# Reading mutations in a minibinder for a PadR family regulator

The surface this binder covers on its target, a bacterial PadR family transcriptional regulator, has two parts. One is helical, with tyrosines and a proline flanked by charged side chains. The other is a loop and the strands beside it. The binder is a helical protein of 93 residues. Every structure and outcome here is computed, and nothing is measured in a laboratory.

Target sequence: MKEQNELKKGSTQTLILAVLSDSPSHGYAIAREIERRSASALKMGEGALYPALRALETDGFISSAWEVQISGPARKVYTLTGKGHGELARQRSAWQKFSDAVNSVIGGAPHGQPT

Starting binder sequence: SKKIEKAIEEFEKKVKGMTLKEIIEEAEKIARTDPERMELVLKNYAKLRKILFKAVKKEYPELDEEIAQELAGAKQNELHDAAKKIIDEAKKQ

Here is the predicted structure of the unmutated complex.
Amino acid sequence: MKEQNELKKGSTQTLILAVLSDSPSHGYAIAREIERRSASALKMGEGALYPALRALETDGFISSAWEVQISGPARKVYTLTGKGHGELARQRSAWQKFSDAVNSVIGGAPHGQPT
Amino acid sequence: SKKIEKAIEEFEKKVKGMTLKEIIEEAEKIARTDPERMELVLKNYAKLRKILFKAVKKEYPELDEEIAQELAGAKQNELHDAAKKIIDEAKKQ
């Protein structure tokens, strides 16, 4: 069902920041890259993507600029700001701490005993 | 021109009520079967944007006007890129 493929708002923002940390990109390309990197396990609907992009820009984590094309209408390209790089680093660290905590309880982490 | 206006009007009638995905698929089909007609459709940026905006509002009624306009523009770029690739390949024969 389509509802099972939607991302939580916080996760959506982190994924967008991570893609943009590698290069500027327009919105559709961001969604495709998330899907590609996750081997289609994570799919970002356009109804969630564009509100998240606006929220990130409002908070100063990304900026946008129009790219003029030789053929076709101009397109909006998003770039991670310096503040955005800091926020991504913060979110990566928070995720690592959470993941470690969960794995310590369920016993699947590589930090445990050998086999 | 009148050719451009006729082409976009015929496209609008054909895609009425379609989803964004279906509209892009129809553009790709026309690009394969009648690339000259599809080139004319692509030249009317303003009307094509309006067609896509109507589809966005129907498919995503919860999005505010500014976000809906941004999505419509992104979909117009996606449609243009997809159709133009097919048109250019057809010209190579």

Each variant is made from the working design, the best binder so far, and compared with it. All mutations are in the binder.

## p.Glu66Leu, p.Glu70Gln and p.His80Ile

How would you characterise the effect of p.Glu66Leu, p.Glu70Gln and p.His80Ile? Very unfavourable: predicted binding suffers greatly.

All three sit in the binder's fifth helix. Glu66 forms a salt bridge with target Arg54. Glu70 lies against target Tyr50, pairs with target Lys76 and hydrogen-bonds to target Tyr78. His80 hydrogen-bonds to the target loop at Ser71 and Gly72. The variant cannot be placed reliably on the target. Losing these polar partners is a plausible cause, but no single mutation can be blamed.

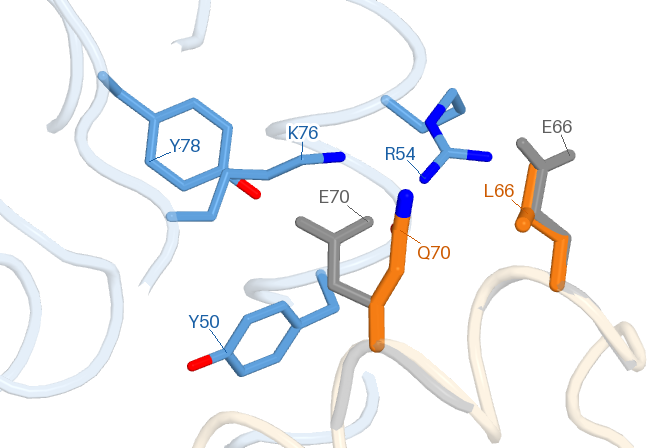
p.Glu70Gln and p.Glu66Leu overlaid on the earlier pose near target Tyr50, Arg54, Lys76 and Tyr78, with old side chains gray, new ones orange and target residues blue. Throughout, dashed lines are the polar contacts of just the one model drawn; the text goes by what most predictions agree on, which may be fewer bonds.

## p.Glu66Lys

Would p.Glu66Lys help or hurt the interaction? It is predicted to hurt badly.

The lysine still touches target Arg54, but two positive charges now meet where there was a salt bridge, so repulsion is the likely problem. Binder His80 also loses its hydrogen bond to target Ser71.

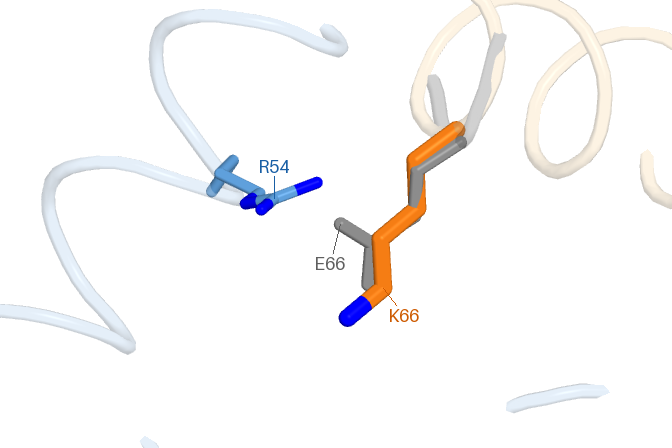
p.Glu66Lys beside target Arg54.

## p.Glu70Leu, p.Gln76Leu and p.Glu78Leu

Is complex formation favoured or disfavoured by p.Glu70Leu, p.Gln76Leu and p.Glu78Leu? Strongly disfavoured, in the prediction.

In the working design, Gln76 rests on target Pro73, and Glu78 hydrogen-bonds to target Tyr28, though it lies near the like-charged target Glu46. Leucines can supply neither that hydrogen bond nor the salt bridge of binder Glu70. This may explain the loss, but there is no trustworthy bound structure to inspect.

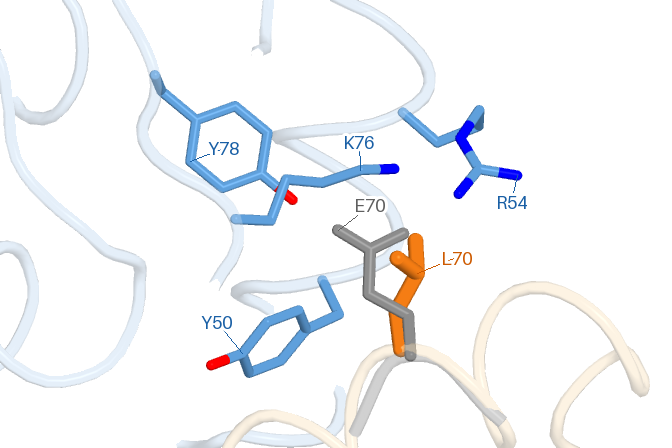
p.Glu70Leu overlaid on the earlier pose near target Tyr50, Arg54, Lys76 and Tyr78.

## p.Leu63Ala and p.Ile67Ser

Do p.Leu63Ala and p.Ile67Ser strengthen binding? No, predicted binding gets far weaker.

Leu63, in a binder loop, touches target Pro51, while Ile67, in the fifth helix, nestles against target Tyr50, Pro51 and Arg54. The smaller replacements probably leave this patch poorly covered, although how the variant would sit is uncertain.

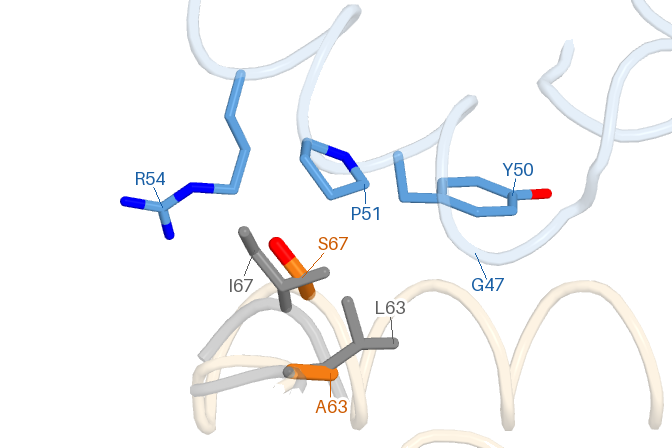
p.Ile67Ser and p.Leu63Ala with target Gly47, Tyr50, Pro51 and Arg54.

## p.Leu71Ile

Would p.Leu71Ile make the binder better? Probably, yes: predicted binding improves, and this becomes the working design.

Both side chains reach from the fifth helix to target Glu46 and Tyr50. Elsewhere, binder Leu63 leaves target Pro51, binder Glu70 leaves target Tyr50, and binder His80 loses its hydrogen bond to the backbone of target Gly72. These contacts do not explain the gain. Isoleucine branches closer to the backbone and may simply fit better.

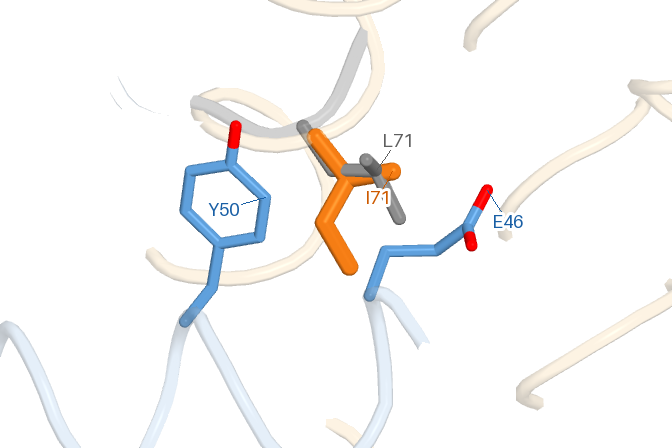
p.Leu71Ile with target Glu46 and Tyr50.

## p.Glu9Asp, p.Gln76Leu and p.His80Tyr

Suppose someone swaps in p.Glu9Asp, p.Gln76Leu and p.His80Tyr: is that an upgrade? Yes, a predicted upgrade, and all three are carried forward.

Binder His80 now merely lies along target Ser71, Gly72 and Pro73. Tyr80 keeps that contact and adds hydrogen bonds to the serine and the glycine backbone. Binder Leu76 offers target Pro73 a more hydrophobic neighbour than glutamine. Position 9, in the first helix, has no lasting target contact, and binder Asn77 loses a hydrogen bond to target Gln69. A better fit to the loop seems likely, but the credit belongs to the set.

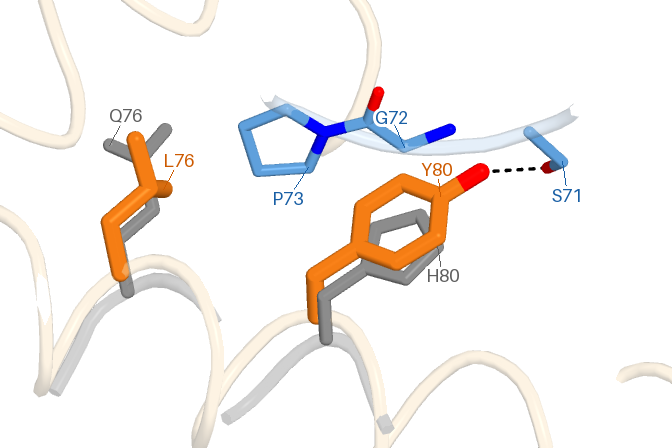
p.His80Tyr and p.Gln76Leu with target Ser71, Gly72 and Pro73.

## p.Lys58Gln

What is the effect of p.Lys58Gln? Neutral: predicted binding is essentially unaltered.

Neither side chain at this fourth-helix position engages the target consistently. The working design keeps its lysine.

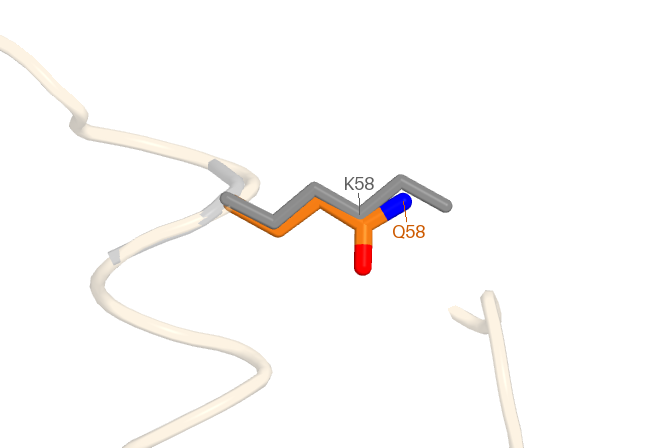
p.Lys58Gln, with no target residue close enough to draw.

## p.Asp64Tyr, p.Glu70His and p.Leu76Ile

Would p.Asp64Tyr, p.Glu70His and p.Leu76Ile help or hurt? They are expected to hurt severely.

Asp64, in a binder loop, pairs with target Arg54, and binder Glu70 with target Lys76. The variant removes both negative charges and reshapes the side chain touching target Pro73. No dependable complex emerges, so the salt bridges are only suspects.

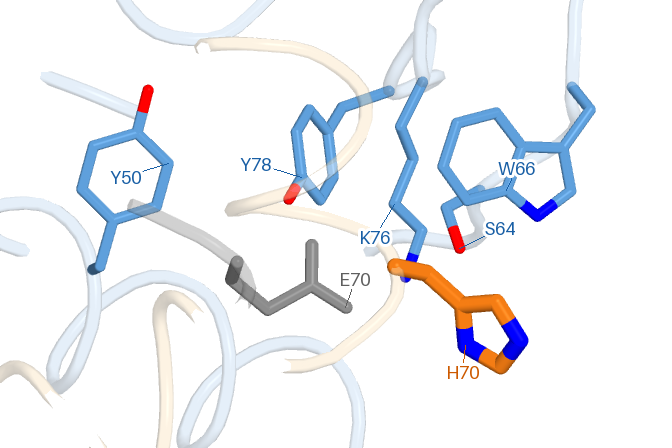
p.Glu70His overlaid on the earlier pose near target Tyr50, Ser64, Trp66, Lys76 and Tyr78.

## p.Ile71Asn

Does p.Ile71Asn favour or disfavour complex formation? It is computed to disfavour it heavily.

Asparagine touches target Glu46 and Tyr50, as isoleucine does. Binder Tyr60 loses its hydrogen bond to target Glu46, and new contacts, including binder Leu63 with target Pro51, do not compensate. A polar amide probably pays for shedding water at a site better suited to hydrocarbon.

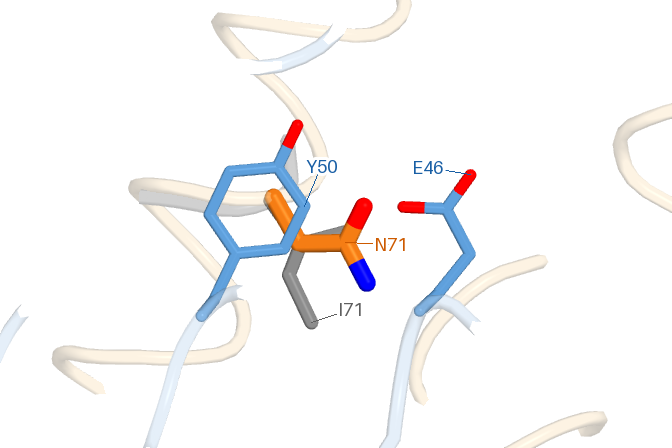
p.Ile71Asn with target Glu46 and Tyr50.

## p.Glu66Lys in the current background

Does p.Glu66Lys strengthen binding in the present working design? No, predicted binding gets weaker, though less drastically than before.

The salt bridge to target Arg54 disappears, and the lysine only grazes the arginine. Binder Glu59 also comes near the like-charged target Glu46. Both backgrounds thus suggest a preference for an acid at binder position 66.

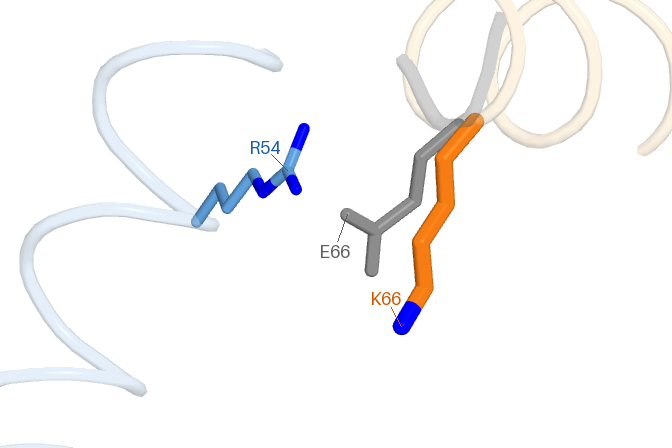
p.Glu66Lys near target Arg54.

## p.Glu66Arg, p.Lys75Met and p.Asn77Leu

Would swapping in p.Glu66Arg, p.Lys75Met and p.Asn77Leu be an upgrade? No, a steep predicted downgrade.

Besides reversing the charge facing target Arg54, the variant removes the lysine that pairs with target Glu46. It also loses binder Asn77, whose hydrogen bonds reach the backbone of target Pro73 and Ala74. Any of these could matter, and the bound arrangement is too uncertain to say more.

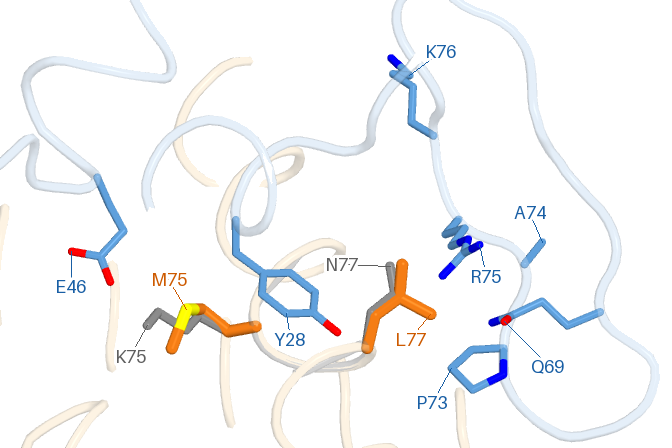
p.Asn77Leu and p.Lys75Met overlaid on the earlier pose near target Tyr28, Glu46, Pro73, Ala74 and Arg75.

## p.Glu36Asp and p.Ala74Gly

Would p.Glu36Asp and p.Ala74Gly make the binder better? Probably, yes: modelled binding improves, and both join the working design.

Position 36, in the third helix, has no persistent target contact either way. Binder Ala74 rests against target Tyr50, whereas glycine only brushes target Tyr28 and Tyr50. Binder Glu70 regains contact with target Tyr50, and binder Leu20 reaches target Glu46, although binder Glu59 also nears that acid. Glycine usually costs helix stability, but losing a methyl group may let this helix settle more snugly. Neither mutation is tested alone.

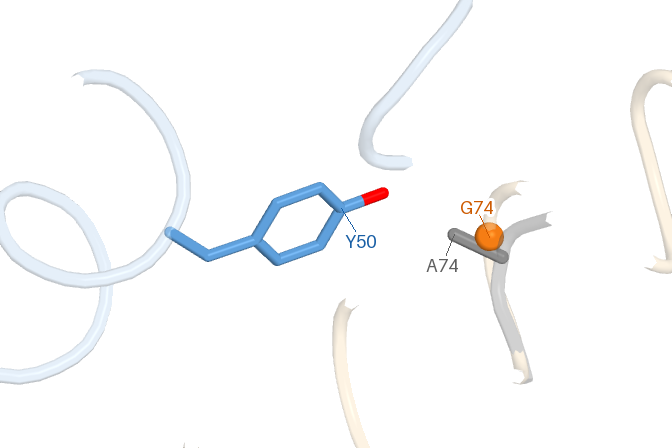
p.Ala74Gly beside target Tyr50.

## p.Ala90Val

How does p.Ala90Val affect binding? The predicted effect is neutral, and alanine stays.

Near the end of the fifth helix, neither residue keeps hold of the target, so the extra bulk probably has nothing to act on.

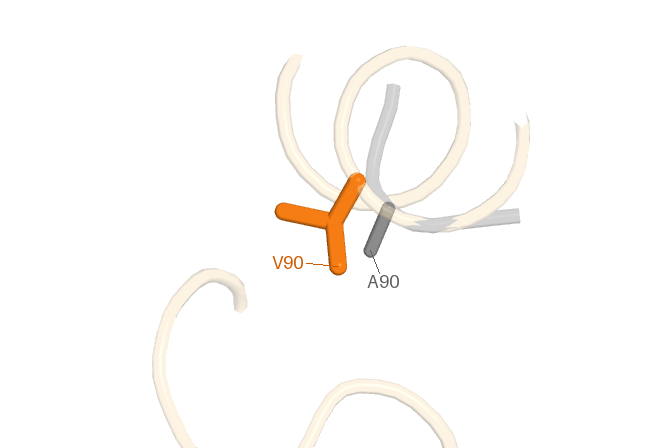
p.Ala90Val, with no target residue within drawing range.

## p.Gly74Ile and p.Lys75Ala

Would p.Gly74Ile and p.Lys75Ala help or hurt? They hurt a great deal in the prediction.

Isoleucine could crowd target Tyr28 and Tyr50, which glycine only skims, and alanine cannot keep the salt bridge to target Glu46. The variant has no reliable placement, and the two effects cannot be separated.

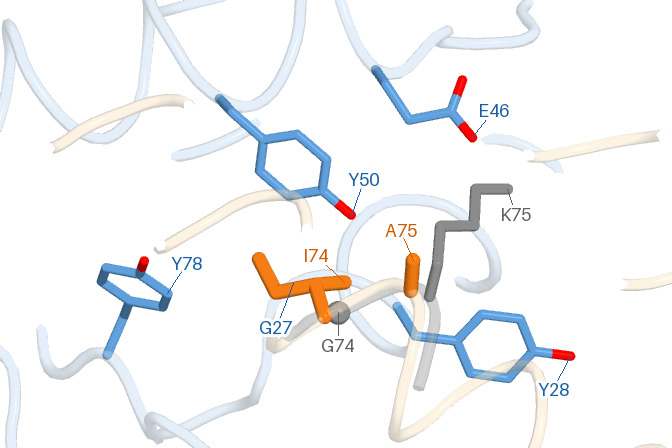
p.Gly74Ile and p.Lys75Ala with target Gly27, Tyr28, Glu46, Tyr50 and Tyr78.

## p.Glu70Asp

Is complex formation favoured or disfavoured by p.Glu70Asp? Neither: it is predicted to be about the same, so glutamate stays.

The shorter acid still touches target Tyr50 and pairs with target Lys76. It gains a salt bridge to target Arg54, which binder Glu66 now also leans against, while binder Asp64 loses its own bridge to that arginine. The exchange may roughly cancel.

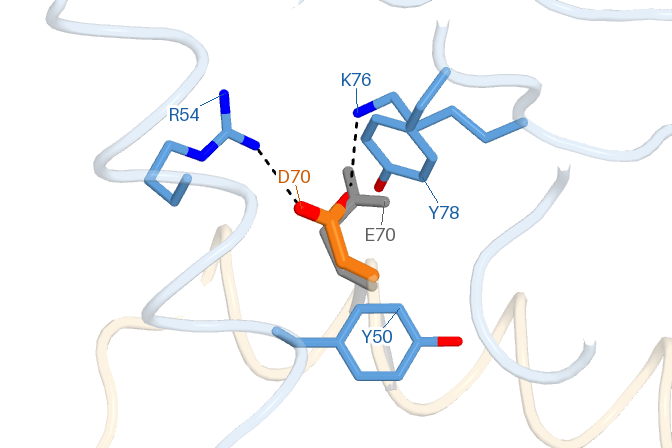
p.Glu70Asp with target Tyr50, Arg54, Lys76 and Tyr78.

## p.Thr33Glu and p.Glu70Asp

Do p.Thr33Glu and p.Glu70Asp strengthen binding? No, predicted binding stays about the same, and neither is kept.

Binder Asp70 brings the same exchange around target Arg54. Position 33, in the second helix, makes no regular target contact with either side chain and appears to add little.

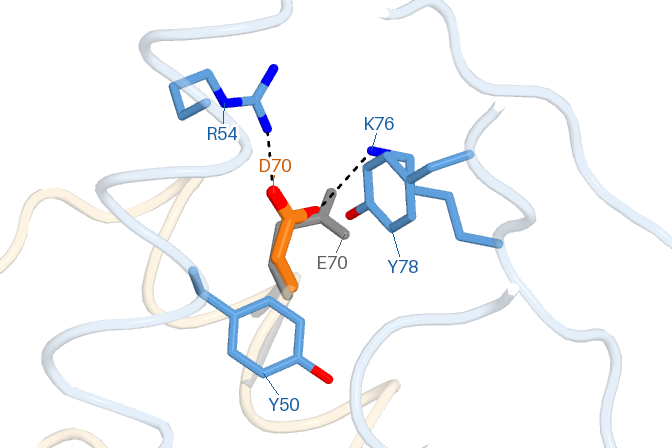
p.Glu70Asp among target Tyr50, Arg54, Lys76 and Tyr78.

## The resulting design

The best design overall carries p.Glu9Asp, p.Glu36Asp, p.Leu71Ile, p.Ala74Gly, p.Gln76Leu and p.His80Tyr. It is predicted to bind far better than the start, with a confidently modelled interface.

Final binder sequence: SKKIEKAIDEFEKKVKGMTLKEIIEEAEKIARTDPDRMELVLKNYAKLRKILFKAVKKEYPELDEEIAQEIAGGKLNELYDAAKKIIDEAKKQ

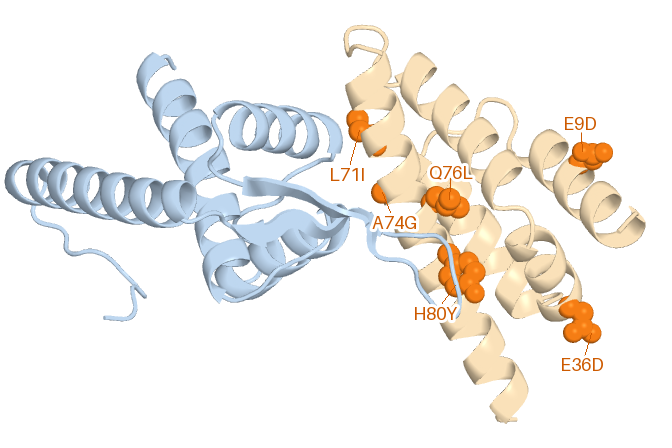
The final complex, with the target pale blue, the binder pale orange and side chains that differ from the start as orange spheres.

## What this target wants

The predictions favour an interface carried mainly by the binder's fifth helix, with complementary charges: Glu66 and the nearby Asp64 facing target Arg54, either acid at position 70 facing target Lys76, and Lys75 facing target Glu46. Among these charges, they favour hydrophobic side chains at binder positions 67 and 71 against target Tyr50, with isoleucine the best tried at 71, and a very small residue at 74.

At the target loop, the favoured combination is binder Leu76 against the proline, with binder Asn77 and Tyr80 supplying hydrogen bonds. Of these interface positions, only 66, 70 and 71 are mutated alone, so the other preferences are more tentative.

The predictions argue most directly against lysine at binder position 66 and a polar residue such as asparagine at 71. The combined variants also caution against removing the acid at 70, shrinking 63 and 67, adding bulk at 74, or replacing the polar groups at 75 and 77 with hydrophobic ones.